The target was an archaeal HTH cro/C1-type domain-containing protein.

Target sequence: MQMLCEKLAKFSIPAVRIAVSDTLYGNYKFSQETIASKLGVAQPAVYKYLRGKYSERVSMVTNFIKSNGIHEPIAKAIISGSDTLKVQEMIERLASSRKVSAYCNSLIKSGK

Starting minibinder sequence: PSPELERILLEFKRQFDRAVARGDFDKVGKVLFRLANYIESLSEEEKEELREIARANFPPEDNFYEIVEELISQ

Here is the predicted structure of the unmutated complex.
């Protein structure tokens, strides 16, 4: 259980951040600097999120999140001015949520 | 146990198994998202009935059974 939770965080936290970044950049035209500030990460990390060059598993989890709109409440919280600590809490909660965890588990058990 | 809950759960199982067998993980994601939303809509009594239905229909090591338990559990 502890090792599985650690494994999920390696993929699900980046996947949530990527999904939120894609929405803020593509749909709401936020600059990379603003996205980094809102997420509480370094600007080079946002550049990497938006380039789309990440592992197949991270990509699959990101697509799951984006195609089902699961990240949208976080994007809306950022747009509404929620502070960085609140945003980080929302990201961690979604990354460990039952919906995201179930999808990640299905990938792991299928050898992905 | 509710026949409607059982019918619905078995349909999700069929869709899940088909998607996994095809390697269609976009479809796996859609099935699991719908299943999660369905389970979230259930009362605590219905969730317990669903747990009993899952125990009756699936071996404990079944990947789908483990996912259902995770989605029901707190």
């Amino acid at each position: 259980m502890q090792m599985l939770c650690e494994k999920l965080a390696k993929f699900s936290i980046p996947a949530v951040r990527i999904a939120v970044s894609d929405t803020l950049y593509g749909n709401y035209k936020f600059s990379q600097e603003t996205i980094a500030s809102k997420l509480g990460v370094a600007q080079p990390a946002v550049y990497k999120y938006l380039r789309g060059k990440y592992s197949e598993r991270v990509s699959m989890v990101t697509n799951f999140i984006k195609s089902n709109g699961i990240h949208e409440p976080i994007a809306k919280a950022i747009i509404s001015g929620s502070d960085t600590l609140k945003v980080q809490e929302m990201i961690e909660r979604l990354a460990s949520s039952r919906k995201v965890s179930a999808y990640c588990n299905s990938l792991i058990k299928s050898g992905k | 146990p509710s026949p409607e809950l059982e019918r619905i759960l078995l349909e999700f199982k069929r869709q899940f198994d088909r998607a996994v067998a095809r390697g269609d993980f976009d479809k796996v994601g859609k099935v699991l998202f719908r299943l999660a939303n369905y389970i979230e809509s259930l009362s605590e009594e219905e969730k317990e009935e669903l747990r009993e239905i899952a125990r009756a229909n699936f071996p404990p090591e079944d990947n789908f059974y483990e996912i259902v338990e995770e989605l029901i559990s707190q």

Nothing here was measured: every structure and every effect on binding is a computed prediction.

The first variant carried Ala36Gly, in helix 2 of the binder, and was predicted to strengthen binding. Ala36 had rested against target Lys99, which glycine only grazed. Losing a contact is not an obvious gain, but removing the methyl group may have eased crowding around the lysine. The mutation was kept.

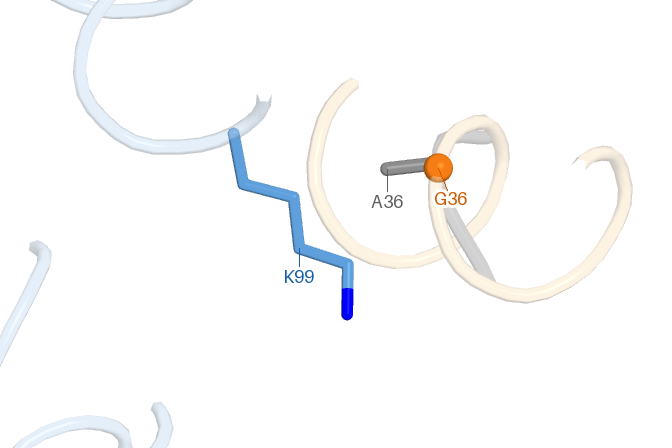
Ala36Gly beside target Lys99, with the old side chain in gray, the new one in orange and target residues in blue. Throughout, dashed lines are the polar contacts of just the one model drawn; the discussion ignores those that don't recur across predictions.

Val20Phe, in helix 1, came out ahead of the best design so far in the prediction. Valine had scarcely reached target Ser110, whereas the phenylalanine lay against Ser106, Lys109 and Ser110. The larger side chain probably covered a stretch of target helix that valine had left exposed. Phe20 was carried forward with Gly36.

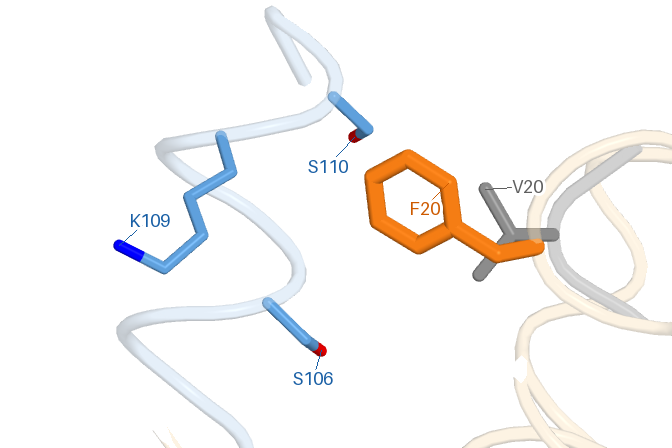
Val20Phe with target Ser106, Lys109 and Ser110.

Glu40Asp, in helix 2, left predicted binding essentially unchanged. Glutamate had formed a salt bridge with target Lys99, and the shorter aspartate paired with both Lys99 and Arg98, while binder Glu66 stopped packing against target Lys109. Either acid apparently suited this basic patch, and the extra pairing brought no net benefit. Glu40 stayed.

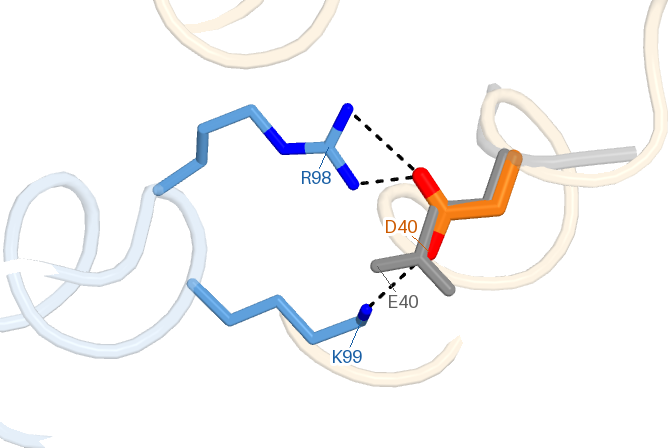
Glu40Asp near target Arg98 and Lys99.

Phe20His was predicted to weaken binding. Histidine made a hydrogen bond to target Ser110 but gave up the packing against Ser106, Lys109 and Ser110. The polar bond seemed a poor exchange for the surface covered by the larger, nonpolar ring, and Phe20 was retained.

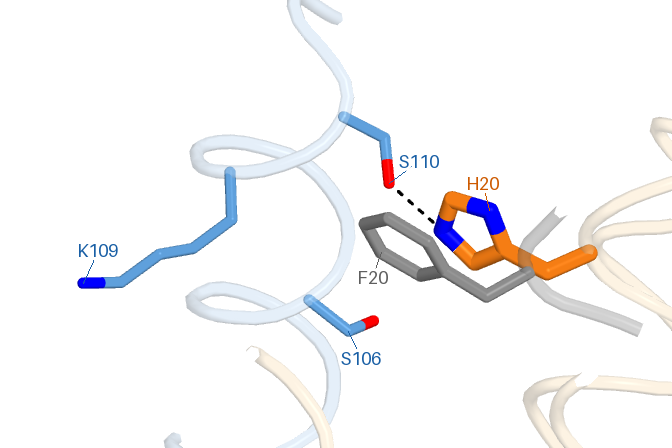
Phe20His alongside target Ser106, Lys109 and Ser110.

With Leu32Tyr, in helix 2, the design came out far behind in the prediction. Leucine had made only glancing contact with target Ala102, Tyr103 and Ser106, and the tyrosine variant could not be placed on the target with confidence. Light contact need not mean spare room: the rigid ring and its hydroxyl may have been too bulky or too polar here. Leu32 remained.

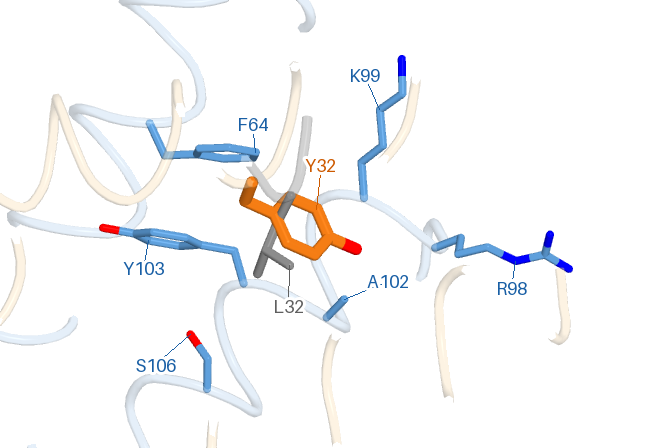
Leu32Tyr among target Phe64, Arg98, Lys99, Ala102, Tyr103 and Ser106.

Gly29Lys, also in helix 2, was predicted to diminish binding greatly. Glycine had lain just within reach of target Phe64 and Tyr103, and no reliable binding arrangement emerged with lysine. A long, charged side chain probably could not be accommodated beside these aromatic rings. The mutation was dropped.

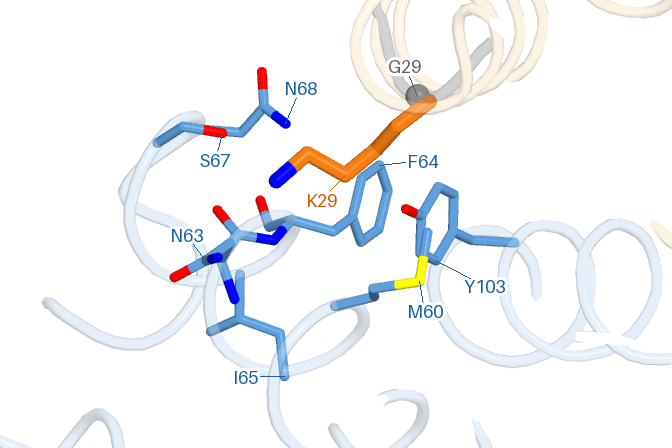
Gly29Lys laid onto the earlier design's pose, with nearby target residues including Met60, Phe64, Asn68 and Tyr103.

Phe33Leu, in the same helix, sharply weakened predicted binding. The phenylalanine had fitted against target Phe64, Asn68, Ile70 and Lys99, and leucine kept all of these but Phe64. Packing was also lost between binder Glu66 and target Lys109, and between binder Leu71 and target Ala102. Hydrophobicity alone seemed insufficient without the reach and flat face of the ring, so Phe33 stayed.

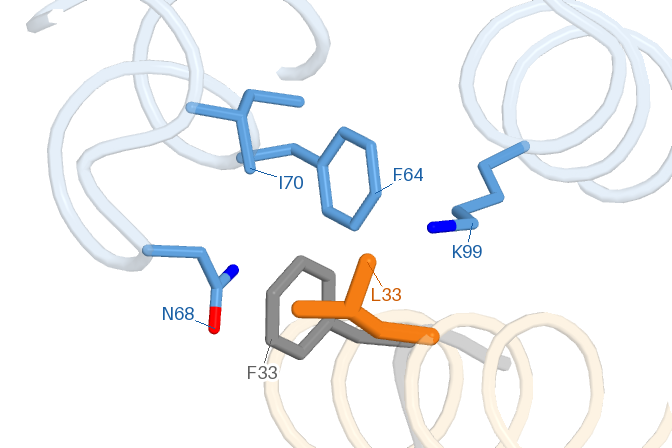
Phe33Leu with target Phe64, Asn68, Ile70 and Lys99.

The Phe33Ser variant fell far behind the best design so far in the prediction and was set aside. It yielded no dependable model of the complex. Small, polar serine presumably could not replace a ring that had spanned target Phe64, Asn68, Ile70 and Lys99.

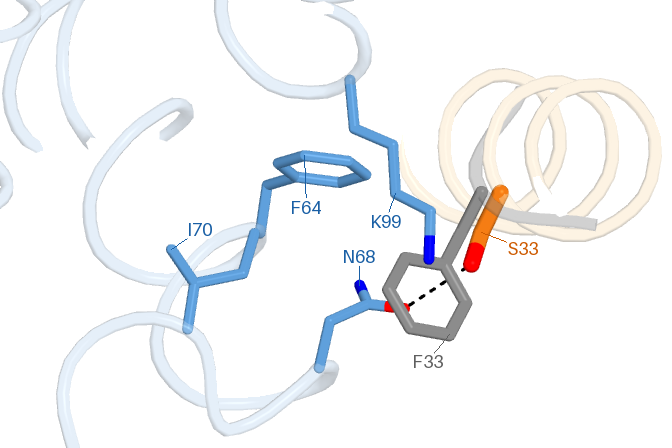
Phe33Ser near target Phe64, Asn68, Ile70 and Lys99.

Glu40Leu was predicted to weaken binding substantially. The salt bridge to target Lys99 disappeared, and leucine hardly met that residue. Binder Gln74 gained packing against target Arg98, but binder Phe33 and Glu66 lost theirs against target Phe64 and Lys109, respectively, and binder Glu70 lost its hydrogen bond to target Asn105. Because the similarly sized aspartate had been tolerated, the missing negative charge was the likely cause. Glu40 was kept.

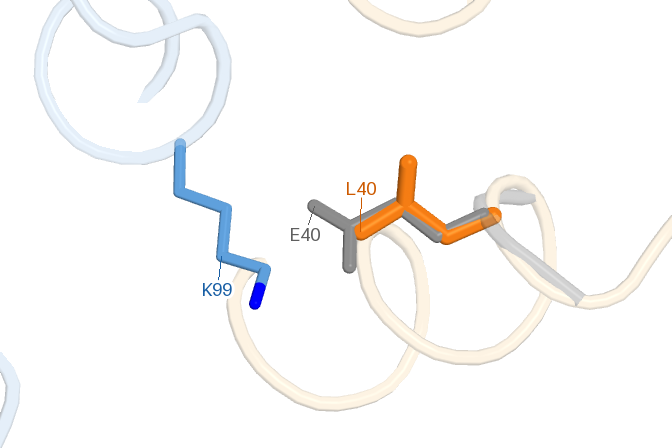
Glu40Leu beside target Lys99.

Phe25Tyr, in helix 2, brought a large drop in predicted binding and was not adopted. Like phenylalanine, tyrosine lay against target Met60, Leu107, Ser110 and Lys112 and made a backbone hydrogen bond to Tyr103. It lost contact with target Ser106, and binder Glu66 no longer packed against target Lys109. These modest changes did not readily explain so large an effect, though placing a hydroxyl in partly nonpolar surroundings may have been costly.

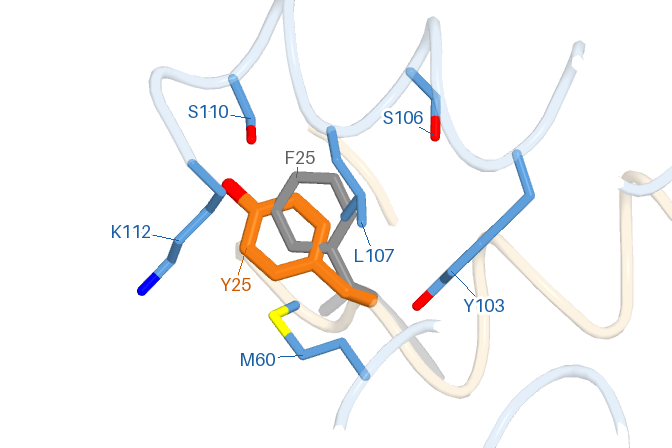
Phe25Tyr among target Met60, Tyr103, Ser106, Leu107, Ser110 and Lys112.

Phe25Val came out about level with the best design so far in the prediction. Valine kept the contacts with target Met60, Leu107 and Lys112 and the backbone bond to Tyr103, but lost Ser106 and Ser110. Binder Phe20 also parted from target Ser106. The serine contacts thus appeared dispensable here, which pointed toward the hydroxyl as the trouble with tyrosine. Phe25 remained.

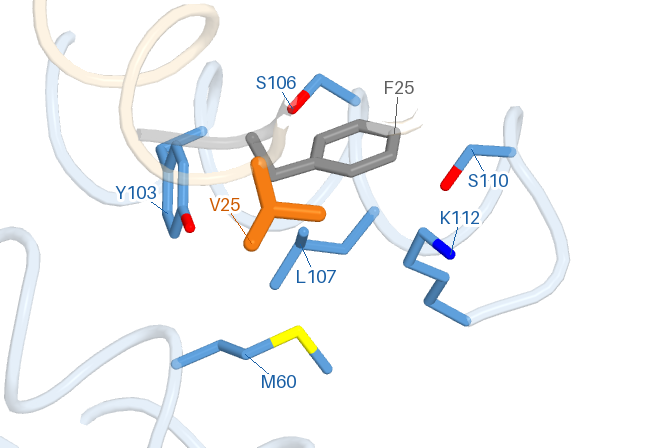
Phe25Val with target Met60, Tyr103, Ser106, Leu107, Ser110 and Lys112.

Gly36Ala, a return to the starting residue, was predicted to diminish binding. Alanine again pressed against target Lys99, but binder Leu71 lost its packing on that lysine, as did binder Glu66 on target Lys109. Glycine had now been favored both with and without Phe20, consistent with a methyl group hindering the fit around Lys99. Gly36 stayed.

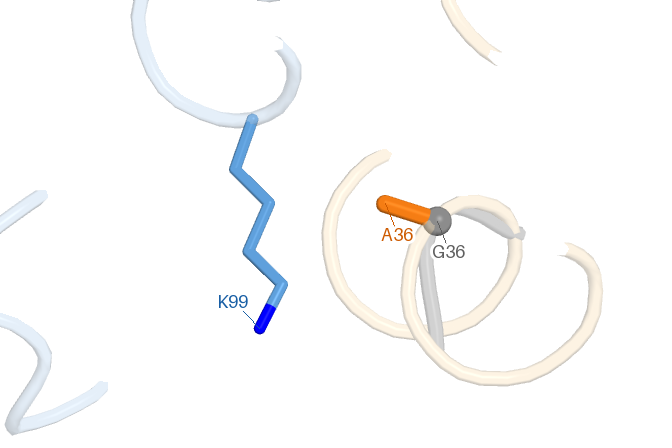
Gly36Ala next to target Lys99.

Phe33Ala was predicted to weaken binding severely, and the variant could not be positioned reliably. A methyl group presumably left empty the space between target Phe64, Asn68, Ile70 and Lys99. Since nonpolar alanine fared much like serine, loss of the ring was a likelier explanation than added polarity. Phe33 was retained.

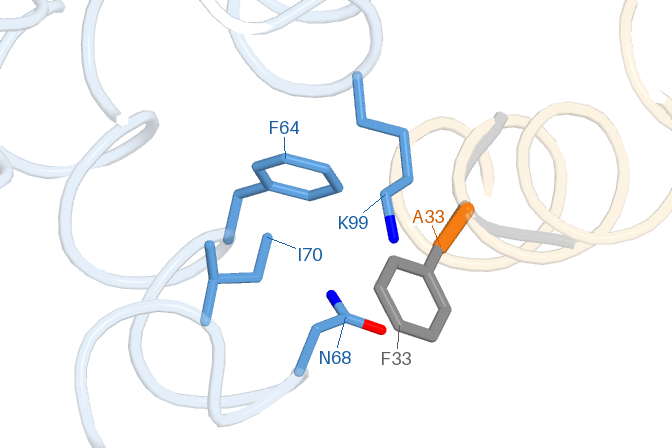
Phe33Ala alongside target Phe64, Asn68, Ile70 and Lys99.

Phe16Trp, in helix 1, came out behind in the prediction. Phe16 had made no consistent contact with the target, whereas tryptophan reached Ser106. Binder Leu32 gained packing against target Lys99 and Ala102, and binder Ile67 against Ala102. However, binder Phe20 lost target Ser106 and Lys109, and binder Phe33 lost target Phe64. The bulky indole may have displaced more useful contacts than it created, and it was not carried forward.

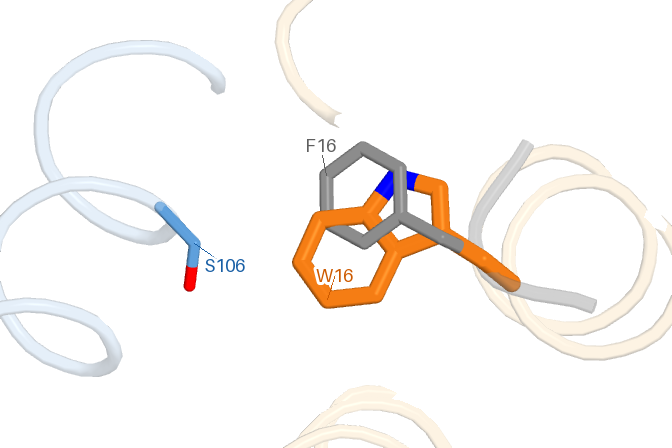
Phe16Trp beside target Ser106.

Leu32Val made no appreciable difference to predicted binding. Where leucine had brushed target Ala102, Tyr103 and Ser106, valine settled against Ala102, and binder Ile67 gained contact with target Ala102 and Ser106. A smaller aliphatic residue seemed acceptable, but the added contacts offered no advantage, so Leu32 stayed.

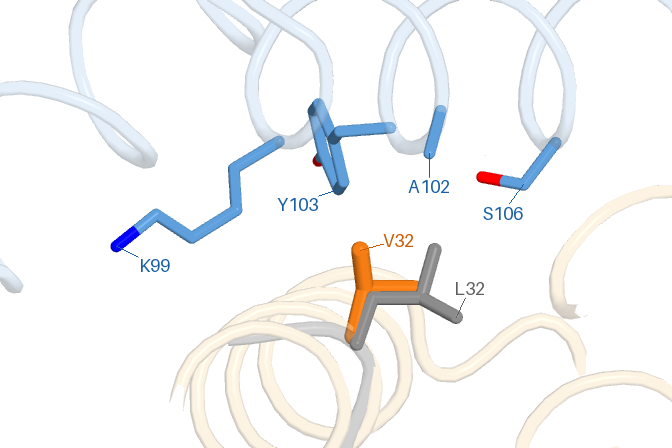
Leu32Val near target Lys99, Ala102, Tyr103 and Ser106.

Leu32Asn was predicted to diminish binding and was discarded. Asparagine replaced the light contacts of leucine with a hydrogen bond to target Ser106, while binder Ile67 gained packing against target Ala102. An amide gives up bonds to water on entering an interface, and the new bond may not have repaid that cost.

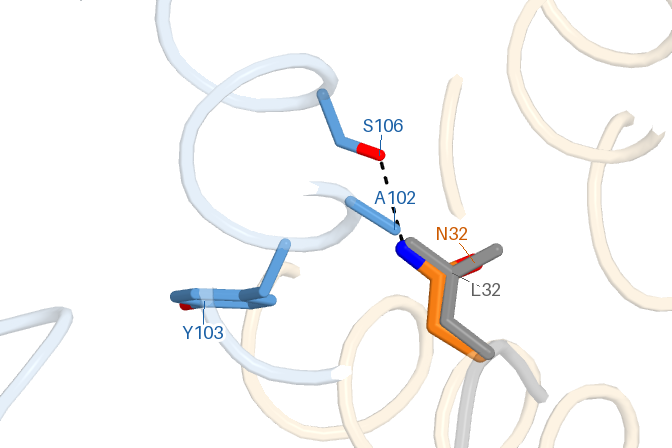
Leu32Asn with target Ala102, Tyr103 and Ser106.

Glu70Ile, in helix 4 of the binder, was predicted to boost binding. Glutamate had hydrogen-bonded to target Ser101 and Asn105 and rested against Ser101 and Ala102. Isoleucine gave up those bonds but packed across Arg98, Ser101, Ala102 and Asn105. Binder Leu32 also gained packing against target Ala102, although binder Phe33 and Glu66 lost theirs against target Phe64 and Lys109, respectively. Even polar residues present hydrocarbon surface, and covering more of it probably outweighed the lost bonds. Ile70 joined Phe20 and Gly36 in the best design so far.

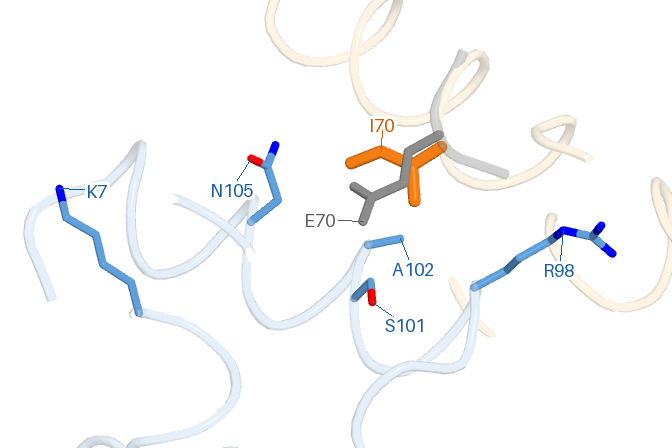
Glu70Ile among target Lys7, Arg98, Ser101, Ala102 and Asn105.

Gly29Val came out far behind that design in the prediction and was rejected. Glycine had only skimmed target Phe64 and Tyr103, and with valine no trustworthy complex was obtained. That nonpolar valine and charged lysine fared alike suggested a shortage of space where helix 2 passed these rings.

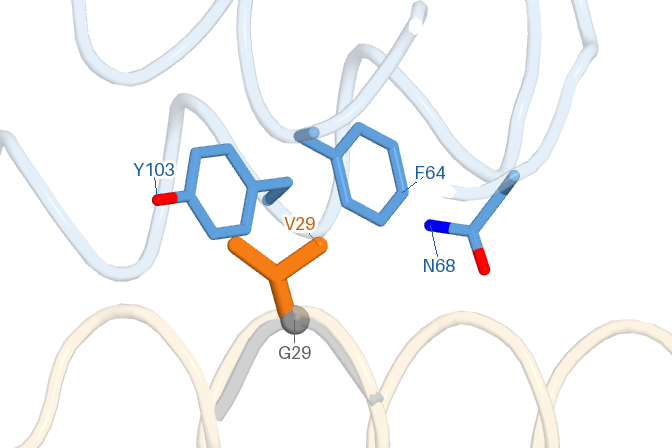
Gly29Val laid onto the earlier design's pose, with target Phe64, Asn68 and Tyr103.

The best design overall combined Val20Phe, Ala36Gly and Glu70Ile. It came out far ahead of the starting design in the prediction, and its interface was modelled with confidence.

Final sequence: PSPELERILLEFKRQFDRAFARGDFDKVGKVLFRLGNYIESLSEEEKEELREIARANFPPEDNFYEIVEILISQ

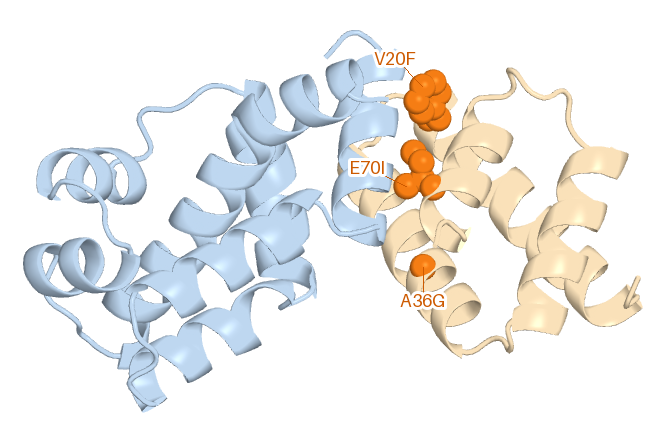
The whole final complex, with the target in pale blue, the binder in pale orange and the side chains that differ from the start as orange spheres.

The predictions favored a binder anchored on this target by helix 2. Binder position 33 called for phenylalanine against target Asn68, Ile70 and Lys99. Position 25 accepted phenylalanine or valine against target Met60 and Leu107, with a backbone hydrogen bond to Tyr103. Position 32 suited leucine or valine near target Ala102, and position 40 suited either acidic residue opposite target Lys99. Glycine was preferred at binder positions 29 and 36, where space appeared tight.

On the neighboring helices, the predictions favored broad nonpolar contact: binder Phe20 across target Ser106, Lys109 and Ser110, and binder Ile70 across target Arg98, Ser101, Ala102 and Asn105. They disfavored adding side chains at the binder's two close-set glycines, shrinking Phe33, removing the charge at 40, and placing tyrosine at 25 or 32 or tryptophan at 16. At binder positions 20, 32 and 70, a well-fitted nonpolar side chain was predicted to bind better than the hydrogen-bonding alternative, even though the target surface there offered polar partners.